# A nanobody against a Flavobacteriaceae Hpt domain

The starting design was a 117-residue nanobody set against a largely helical surface of an Hpt domain-containing protein from Flavobacteriaceae. Its CDR2 loop covered a hydrophobic patch, with CDR3 and part of the framework alongside. All structures and binding changes described here came from computation, and none was checked by experiment.

Target sequence: MTEQPNLEYINQLSGDDMDFKQQFITILKEEFPLEKEVYYDHVENARLKQTADIVHKIKHKFNILGLHNSYEVAVRYEKELLEGRTHSETEFKSILKKVETYLDII

Starting nanobody: EVQLVESGGGLVQPGGSLRLSCAASGGTSGSYAMGWFRQAPGKEREFVAAIEVPYGLKAYADSVKGRFTISADNSKNTAYLQMNSLKPEDTAVYYCAKFYPGRSKDWGQGTLVTVSS

Computed backbone of the complex, before any changes:
């Protein structure tokens, strides 16, 4: 079964506090596009260490959104980048698209 | 391994205040949250409050809004619950929890709060 982004973690934290839930979602919607832009900039300029740093930040949003296998892809990719390799780049970019699409519709 | 140690429970009269602390050891960086649940005798454990790191967002159960305040000191890996205007119905064992995306919560041992005349 393909994992799907979801709000289960955010719901656990919020209880019935809808203001908390909305604030958390708003932060994700505001931060993710900026982080994605920084990621592409570093990739385009072959800044492998800076790419690893932004991948490190982005991966936590995968876990927040219930994308745990994608988180592990990001952990692997981060290690590759620190070692001068980019084997997981295409897979990571596909995850970015999935997250972008989800955040647009919620 | 993560250990959570609660402190600050006790006996207090209605209208009184208590401050609970929950110190975490062995924590990891990244997104996570700390919070409090409580369980009165014969009842299910219920959510009280949570604070999310790093954004500092705070959530409260309706029954405690305006009376309880959650906060955190990230340098000490510690969460606090300030409980004001305590009522007999707040009597419960209060459990600290650490939330993780995609894995089970870690729980403390609990600290008893008794609100009675």
């Amino acid at each position: 079964m393909t994992e799907q982004p979801n709000l289960e973690y955010i719901n656990q934290l919020s209880g019935d506090d809808m203001d908390f839930k909305q604030q958390f979602i708003t932060i994700l919607k505001e931060e993710f596009p900026l982080e994605k832009e920084v990621y592409y900039d570093h990739v385009e300029n072959a800044r492998l260490k800076q790419t690893a740093d932004i991948v490190h930040k982005i991966k936590h949003k995968f876990n927040i959104l219930g994308l745990h296998n994608s988180y592990e892809v990001a952990v692997r990719y981060e290690k590759e980048l620190l070692e001068g390799r980019t084997h997981s780049e295409t897979e990571f970019k596909s995850i970015l698209k999935k997250v972008e699409t989800y955040l647009d519709i919620i | 391994e993560v250990q959570l140690v609660e402190s600050g429970g006790g006996l207090v009269q209605p209208g009184g205040s208590l401050r609970l602390s929950c110190a975490a050891s062995g924590g990891t960086s990244g997104s996570y949250a700390m919070g409090w649940f409580r369980q009165a005798p014969g009842k299910e454990r219920e959510f009280v409050a949570a604070i999310e790191v790093p954004y500092g967002l705070k959530a409260y159960a309706d029954s405690v809004k305006g009376r309880f305040t959650i906060s955190a000191d990230n340098s000490k890996n510690t969460a606090y619950l300030q409980m004001n205007s305590l009522k007999p119905e707040d009597t419960a064992v209060y459990y600290c929890a650490k939330f993780y995306p995609g894995r089970s919560k870690d729980w403390g041992q609990g600290t008893l709060v008794t609100v009675s005349s």

Residues are numbered sequentially along each chain, not by an antibody scheme. The nanobody's Ala33, Phe47, Glu52 and Phe99 surrounded the target's Leu13, while its Tyr55 and Leu57 lay over the target's Phe24 and Ile27. At the edges, the binder's Tyr60 backbone and Lys105 hydrogen-bonded to the target's Asp17 and Gln12, respectively. Each variant was built on, and compared with, the best design so far, called the current lead.

## CDR2 and the surface around the target's Phe24 and Leu13

The variant Y55G/L57F/G102T gave a large predicted loss. It could not be placed confidently, so its contacts were unknown. The binder's Tyr55 had lain against the target's Phe24, Ile27 and Glu31, hydrogen-bonding to Glu31 and Lys61. Glycine has no side chain to do this, though the effect could not be separated from the changes at Leu57 and at Gly102, which had grazed the target's His68.

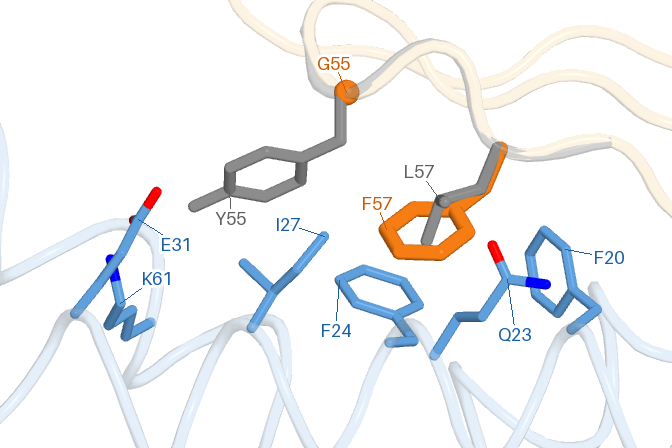
L57F and Y55G laid onto the earlier pose near the target's Phe24, Ile27 and Glu31, with old side chains gray, new ones orange and target residues blue. Only one of the repeated predictions is pictured each time, with dashes for its possible hydrogen bonds; the description keeps to bonds found in a majority of the models.

With Y55W/K58V/A59Q, predicted binding was much weaker, and no reliable pose emerged. Tryptophan lacks tyrosine's hydroxyl, and glutamine may have crowded the spot where the binder's small Ala59 met the target's Ser14, Asp17 and Phe20. The binder's Lys58 had made only glancing contact. Any of these mutations could have contributed.

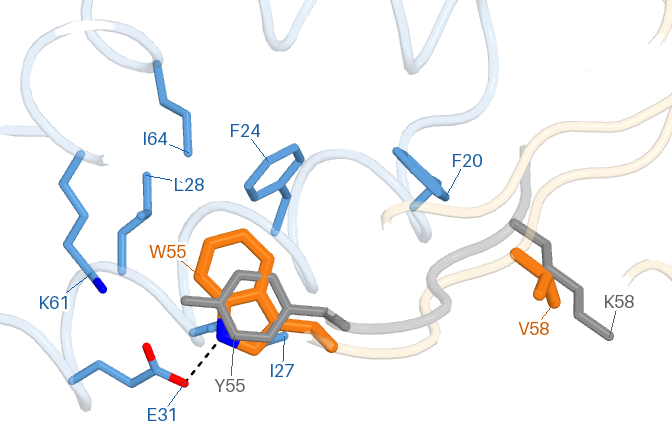
Y55W and K58V near the target's Phe20, Phe24, Ile27 and Glu31.

L57Y was predicted to destabilize the complex greatly. The binder's Leu57 had nestled among the target's Phe20, Gln23, Phe24 and Ile27. The variant's placement was uncertain, but a long, flat ring may fit poorly where a compact, branched side chain had sat.

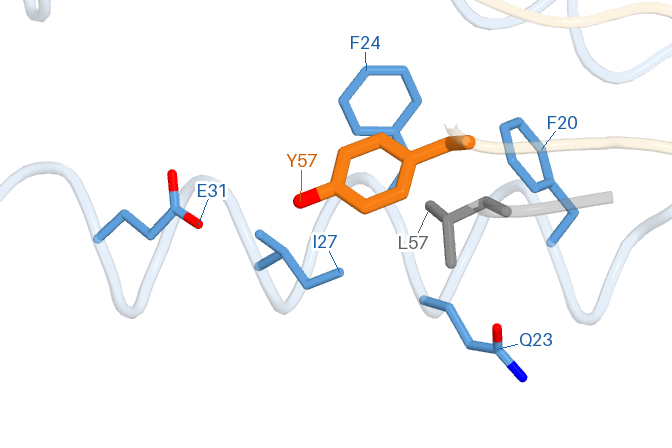
L57Y beside the target's Phe20, Gln23, Phe24 and Ile27.

A large predicted loss followed A33G/A50Y/F99R, which yielded no trustworthy model. The binder's Ala33 and Phe99 had rested on the target's Leu13, and Ala50 had brushed it. Removing a methyl group, adding bulk and introducing a charge could each have disturbed this nonpolar enclosure.

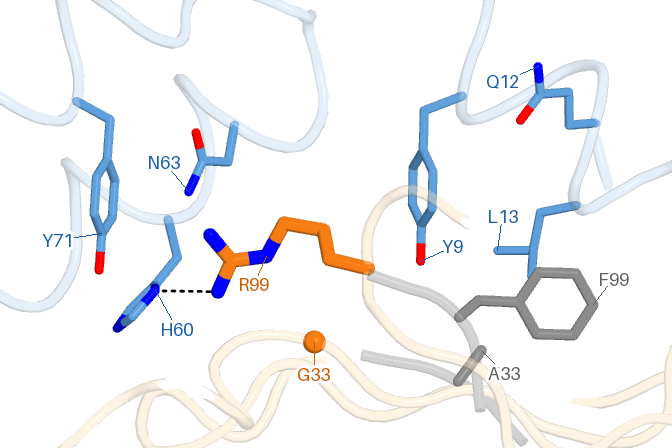
F99R and A33G near the target's Tyr9, Gln12 and Leu13.

For L57D, predicted binding was far weaker, without a dependable pose. Aspartate is close to leucine in shape, but burying its charge against the target's Phe20, Phe24 and Ile27 would probably cost favorable interactions with water.

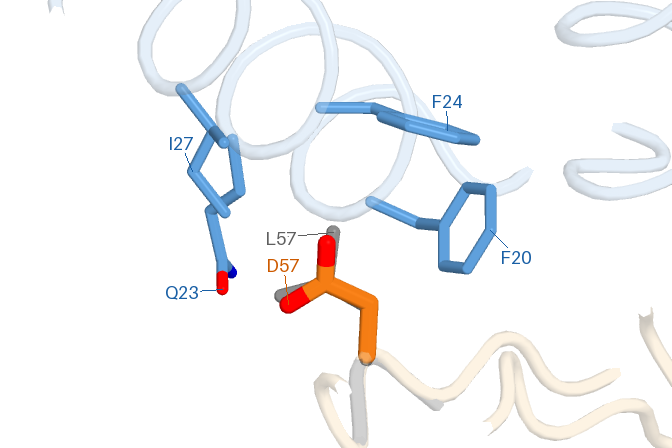
L57D laid onto the earlier pose by the target's Phe20, Phe24 and Ile27.

Y55Q brought a large predicted loss and left the binding mode unresolved. Glutamine can form hydrogen bonds, but it presumably could not replace the ring that had covered the target's Phe24 and Ile27 while holding a hydroxyl toward Glu31.

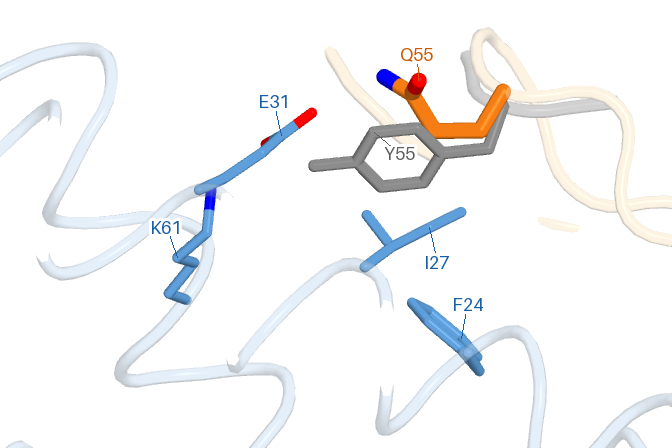
Y55Q laid onto the earlier pose near the target's Phe24, Ile27, Glu31 and Lys61.

## CDR1 and CDR3 near the target's Tyr9, Gln12 and His68

Y32L was predicted to stabilize the complex and became the current lead. Neither tyrosine nor leucine at this CDR1 position touched the target consistently, and the binder's Tyr55 lost its hydrogen bond to the target's Lys61. The contacts did not explain the gain.

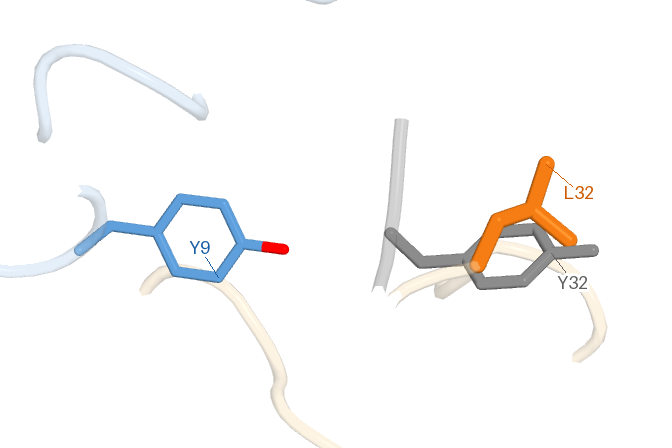
Y32L near the target's Tyr9.

F99W made predicted binding much weaker. The binder's Phe99 had lain against the target's Gln12 and Leu13, whereas tryptophan met Tyr9 and Leu13 and hydrogen-bonded to Gln12. Elsewhere, the binder's Ala33 reached Tyr9 and its Tyr55 regained the Lys61 bond, but its Glu52 left the target's Phe20. The larger ring may have shifted the fit, and the new contacts were no guarantee of improvement.

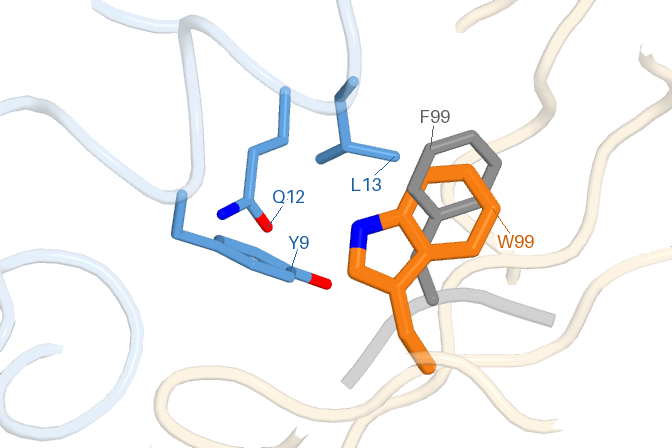
F99W among the target's Tyr9, Gln12 and Leu13.

G102S left predicted binding essentially unchanged and was not kept. Serine sat against the target's His68, which glycine had only skimmed, but this peripheral contact apparently added little.

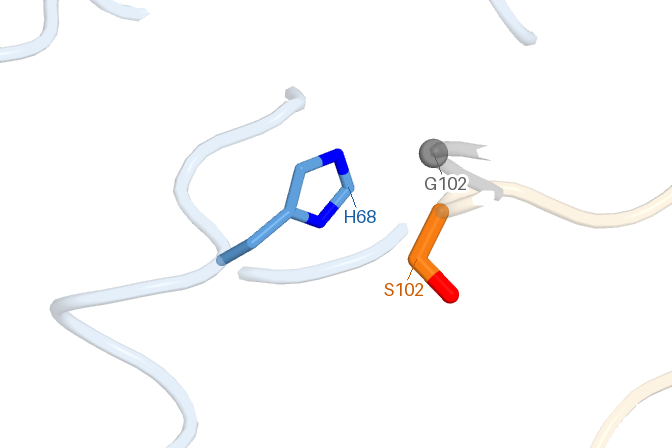
G102S beside the target's His68.

R103S produced a predicted loss. The binder's Arg103 had held no persistent contact, serine just brushed the target's Gln12, and the Tyr55 bond to the target's Lys61 returned. These changes offered no clear cause, although arginine's charge may have suited the target's acidic Glu8.

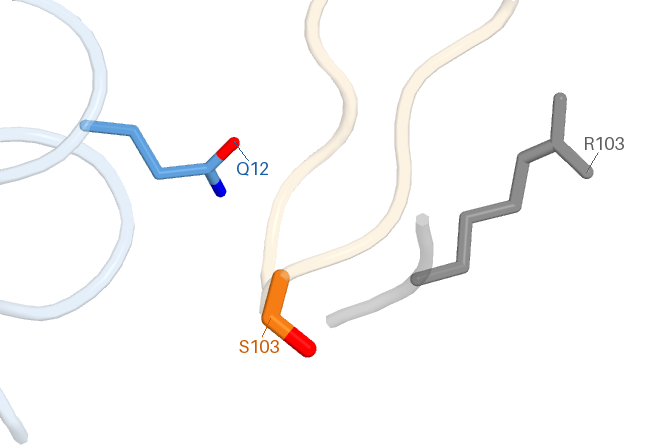
R103S near the target's Gln12, with the old binder laid onto the new pose.

## CDR2 and CDR3 between the target's Tyr9 and Glu31

Y55M was predicted to destabilize the complex markedly. Methionine kept tyrosine's contacts with the target's Phe24 and Ile27 and added Leu28 and Ile64, but it gave up Glu31 and the hydrogen bond there. The binder's Glu52 also lost the target's Phe20. Together with Y55Q, this suggested that the site needed both a ring and a well-placed polar tip.

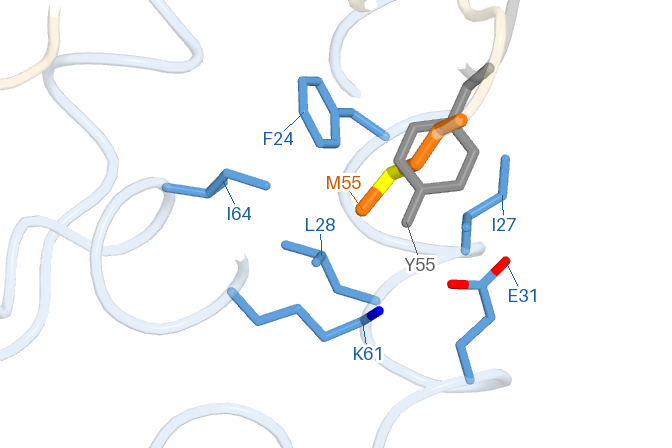
Y55M among the target's Phe24, Ile27, Leu28, Glu31 and Ile64.

Predicted binding was far weaker for E52L/F99G/P101E, which had no convincing placement. The binder's Glu52 had touched the target's Leu13, Phe20 and Phe24, and its Pro101 had met Tyr9 and Asn63. Stripping the Phe99 ring from Leu13 was a plausible cause, but it was not tested alone.

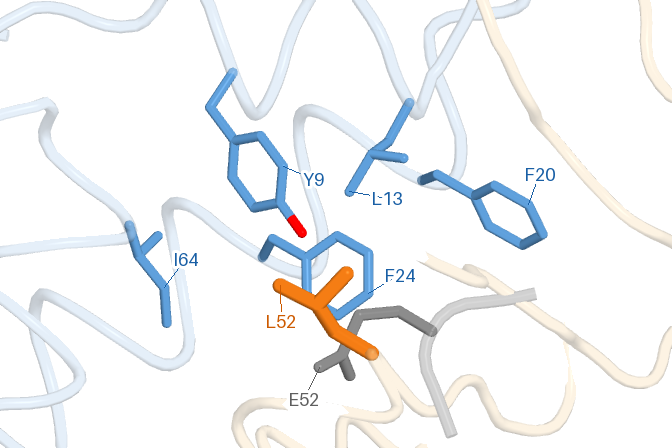
E52L near the target's Leu13, Phe20 and Phe24.

L57G caused a large predicted loss, and its pose remained doubtful. Glycine would leave the space by the target's Phe20, Phe24 and Ile27 unfilled and could loosen the loop. With tyrosine and aspartate also disfavored, the position seemed to call for a medium-sized hydrophobic side chain.

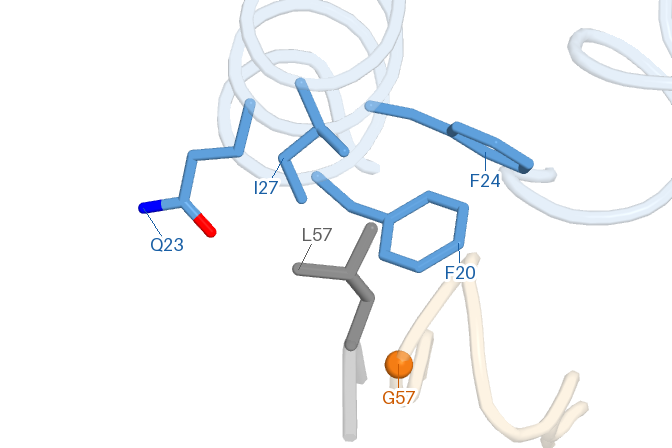
L57G by the target's Phe20, Gln23, Phe24 and Ile27.

P54D/Y55N/P101A was predicted to destabilize the complex severely. Binder position 54 made no lasting contact before or after, and Ala101 kept proline's partners, the target's Tyr9 and Asn63. Asn55 retained only the target's Ile27, losing Phe24 and Glu31, while the binder's Glu52 lost Phe20. The tyrosine replacement was a likely contributor, though removing the prolines may also have loosened the loops.

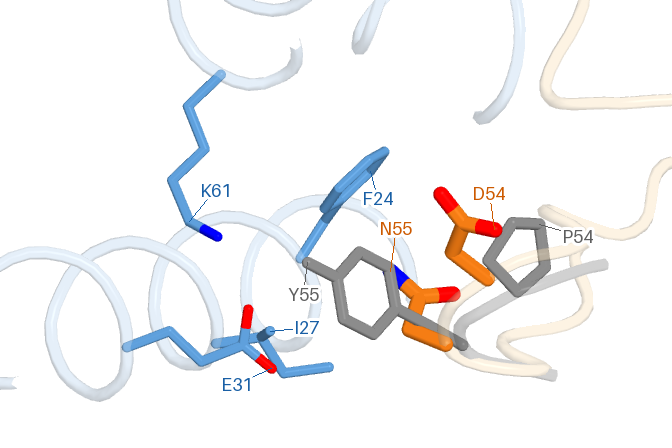
Y55N and P54D near the target's Phe24, Ile27 and Glu31.

With E52L alone, predicted binding was weaker. Leucine kept the target's Leu13 and Phe24 and exchanged Phe20 for Ile64. The binder's Leu32 also reached Ile64, its Phe99 backbone bonded to the target's Tyr9, and its Tyr55 bonded to Lys61. However, Tyr55 came away from the target's Glu31 entirely, which may have outweighed those additions.

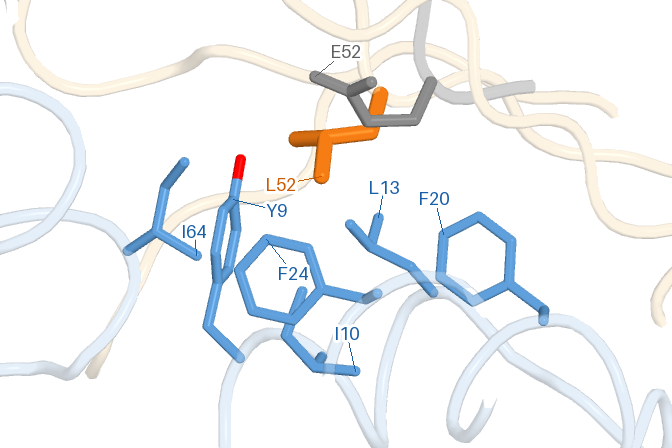
E52L among the target's Leu13, Phe20, Phe24 and Ile64.

E52Y/P101M/G102S delivered a predicted gain and became the current lead, with Leu32 retained. The binder's Tyr52 spanned the target's Tyr9, Leu13, Phe24 and Ile64, and unlike in the leucine variant, Tyr55 stayed bonded to Glu31. Met101 added the target's Ile64 and His68 to proline's contacts, with a backbone hydrogen bond to His68. The binder's Arg103 formed a salt bridge with the target's Glu8.

Ser102 only grazed His68 and had been neutral alone. Broader hydrophobic coverage from Tyr52 and Met101 was therefore a reasonable explanation, but neither could be credited individually.

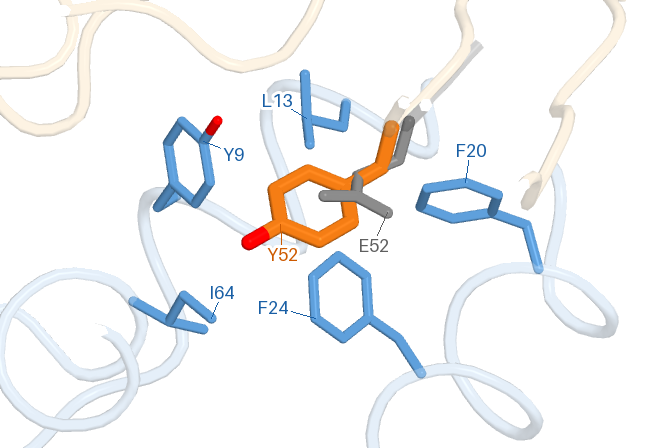
E52Y among the target's Tyr9, Leu13, Phe24 and Ile64.

## CDR1 beside the target's Tyr9 and His60

L32Y made predicted binding stronger and was kept, restoring the original residue. Leucine had brushed the target's Tyr9, tyrosine lightly touched both Tyr9 and His60, and the binder's Tyr52 lost the target's Ile64. These small shifts did not account for the gain. Since the opposite mutation had been favored earlier, the preference here may have depended on the surrounding residues.

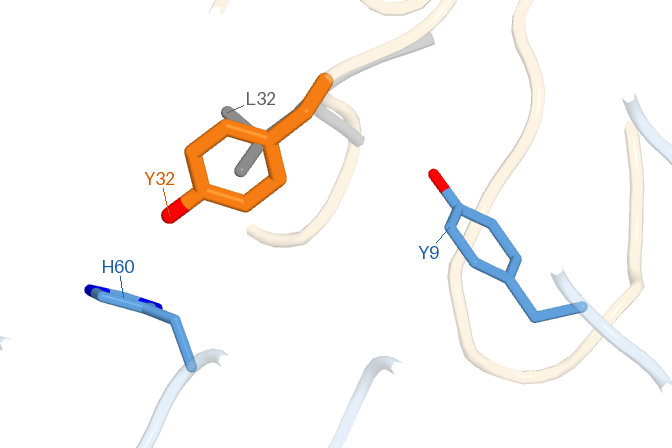
L32Y near the target's Tyr9 and His60.

## The whole interface

This last variant was the best overall and differed from the start by E52Y/P101M/G102S. Its interface was modelled with confidence, and its predicted binding was much stronger than the starting design's.

Final nanobody: EVQLVESGGGLVQPGGSLRLSCAASGGTSGSYAMGWFRQAPGKEREFVAAIYVPYGLKAYADSVKGRFTISADNSKNTAYLQMNSLKPEDTAVYYCAKFYMSRSKDWGQGTLVTVSS

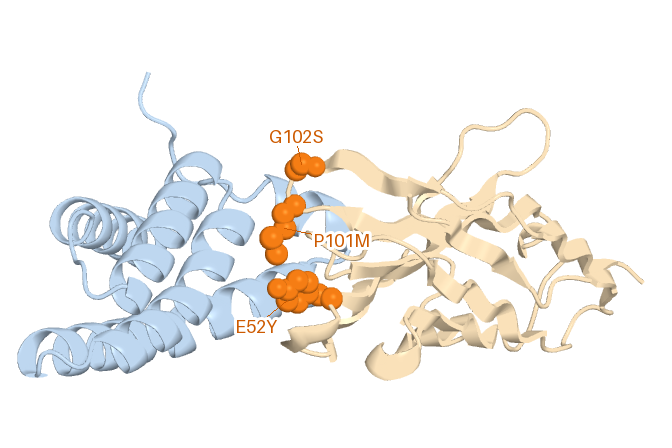
The final complex, with the target pale blue, the binder pale orange and side chains that differ from the start as orange spheres.

The predictions favored a binder that covered the target's Leu13, Phe20, Phe24 and Ile27 with closely fitted side chains. The clearest preferences were for Tyr55, whose ring lay on the patch while its hydroxyl reached the target's Glu31, and for the compact, hydrophobic Leu57. The target's Leu13 was enclosed by the binder's Phe47, Phe99 and Tyr52, with small alanines at 33 and 50. Tyr52 and Met101, favored as part of a set, extended the coverage across the target's Tyr9 and to Ile64.

At the rim, the favored design paired its Arg103 with the target's Glu8, its Lys105 with Gln12, and its Lys65 and Tyr60 backbone with Asp17. The predictions argued against replacing Tyr55, placing a charge, a large ring or glycine at 57, enlarging Phe99, and substituting leucine at 52 or serine at 103.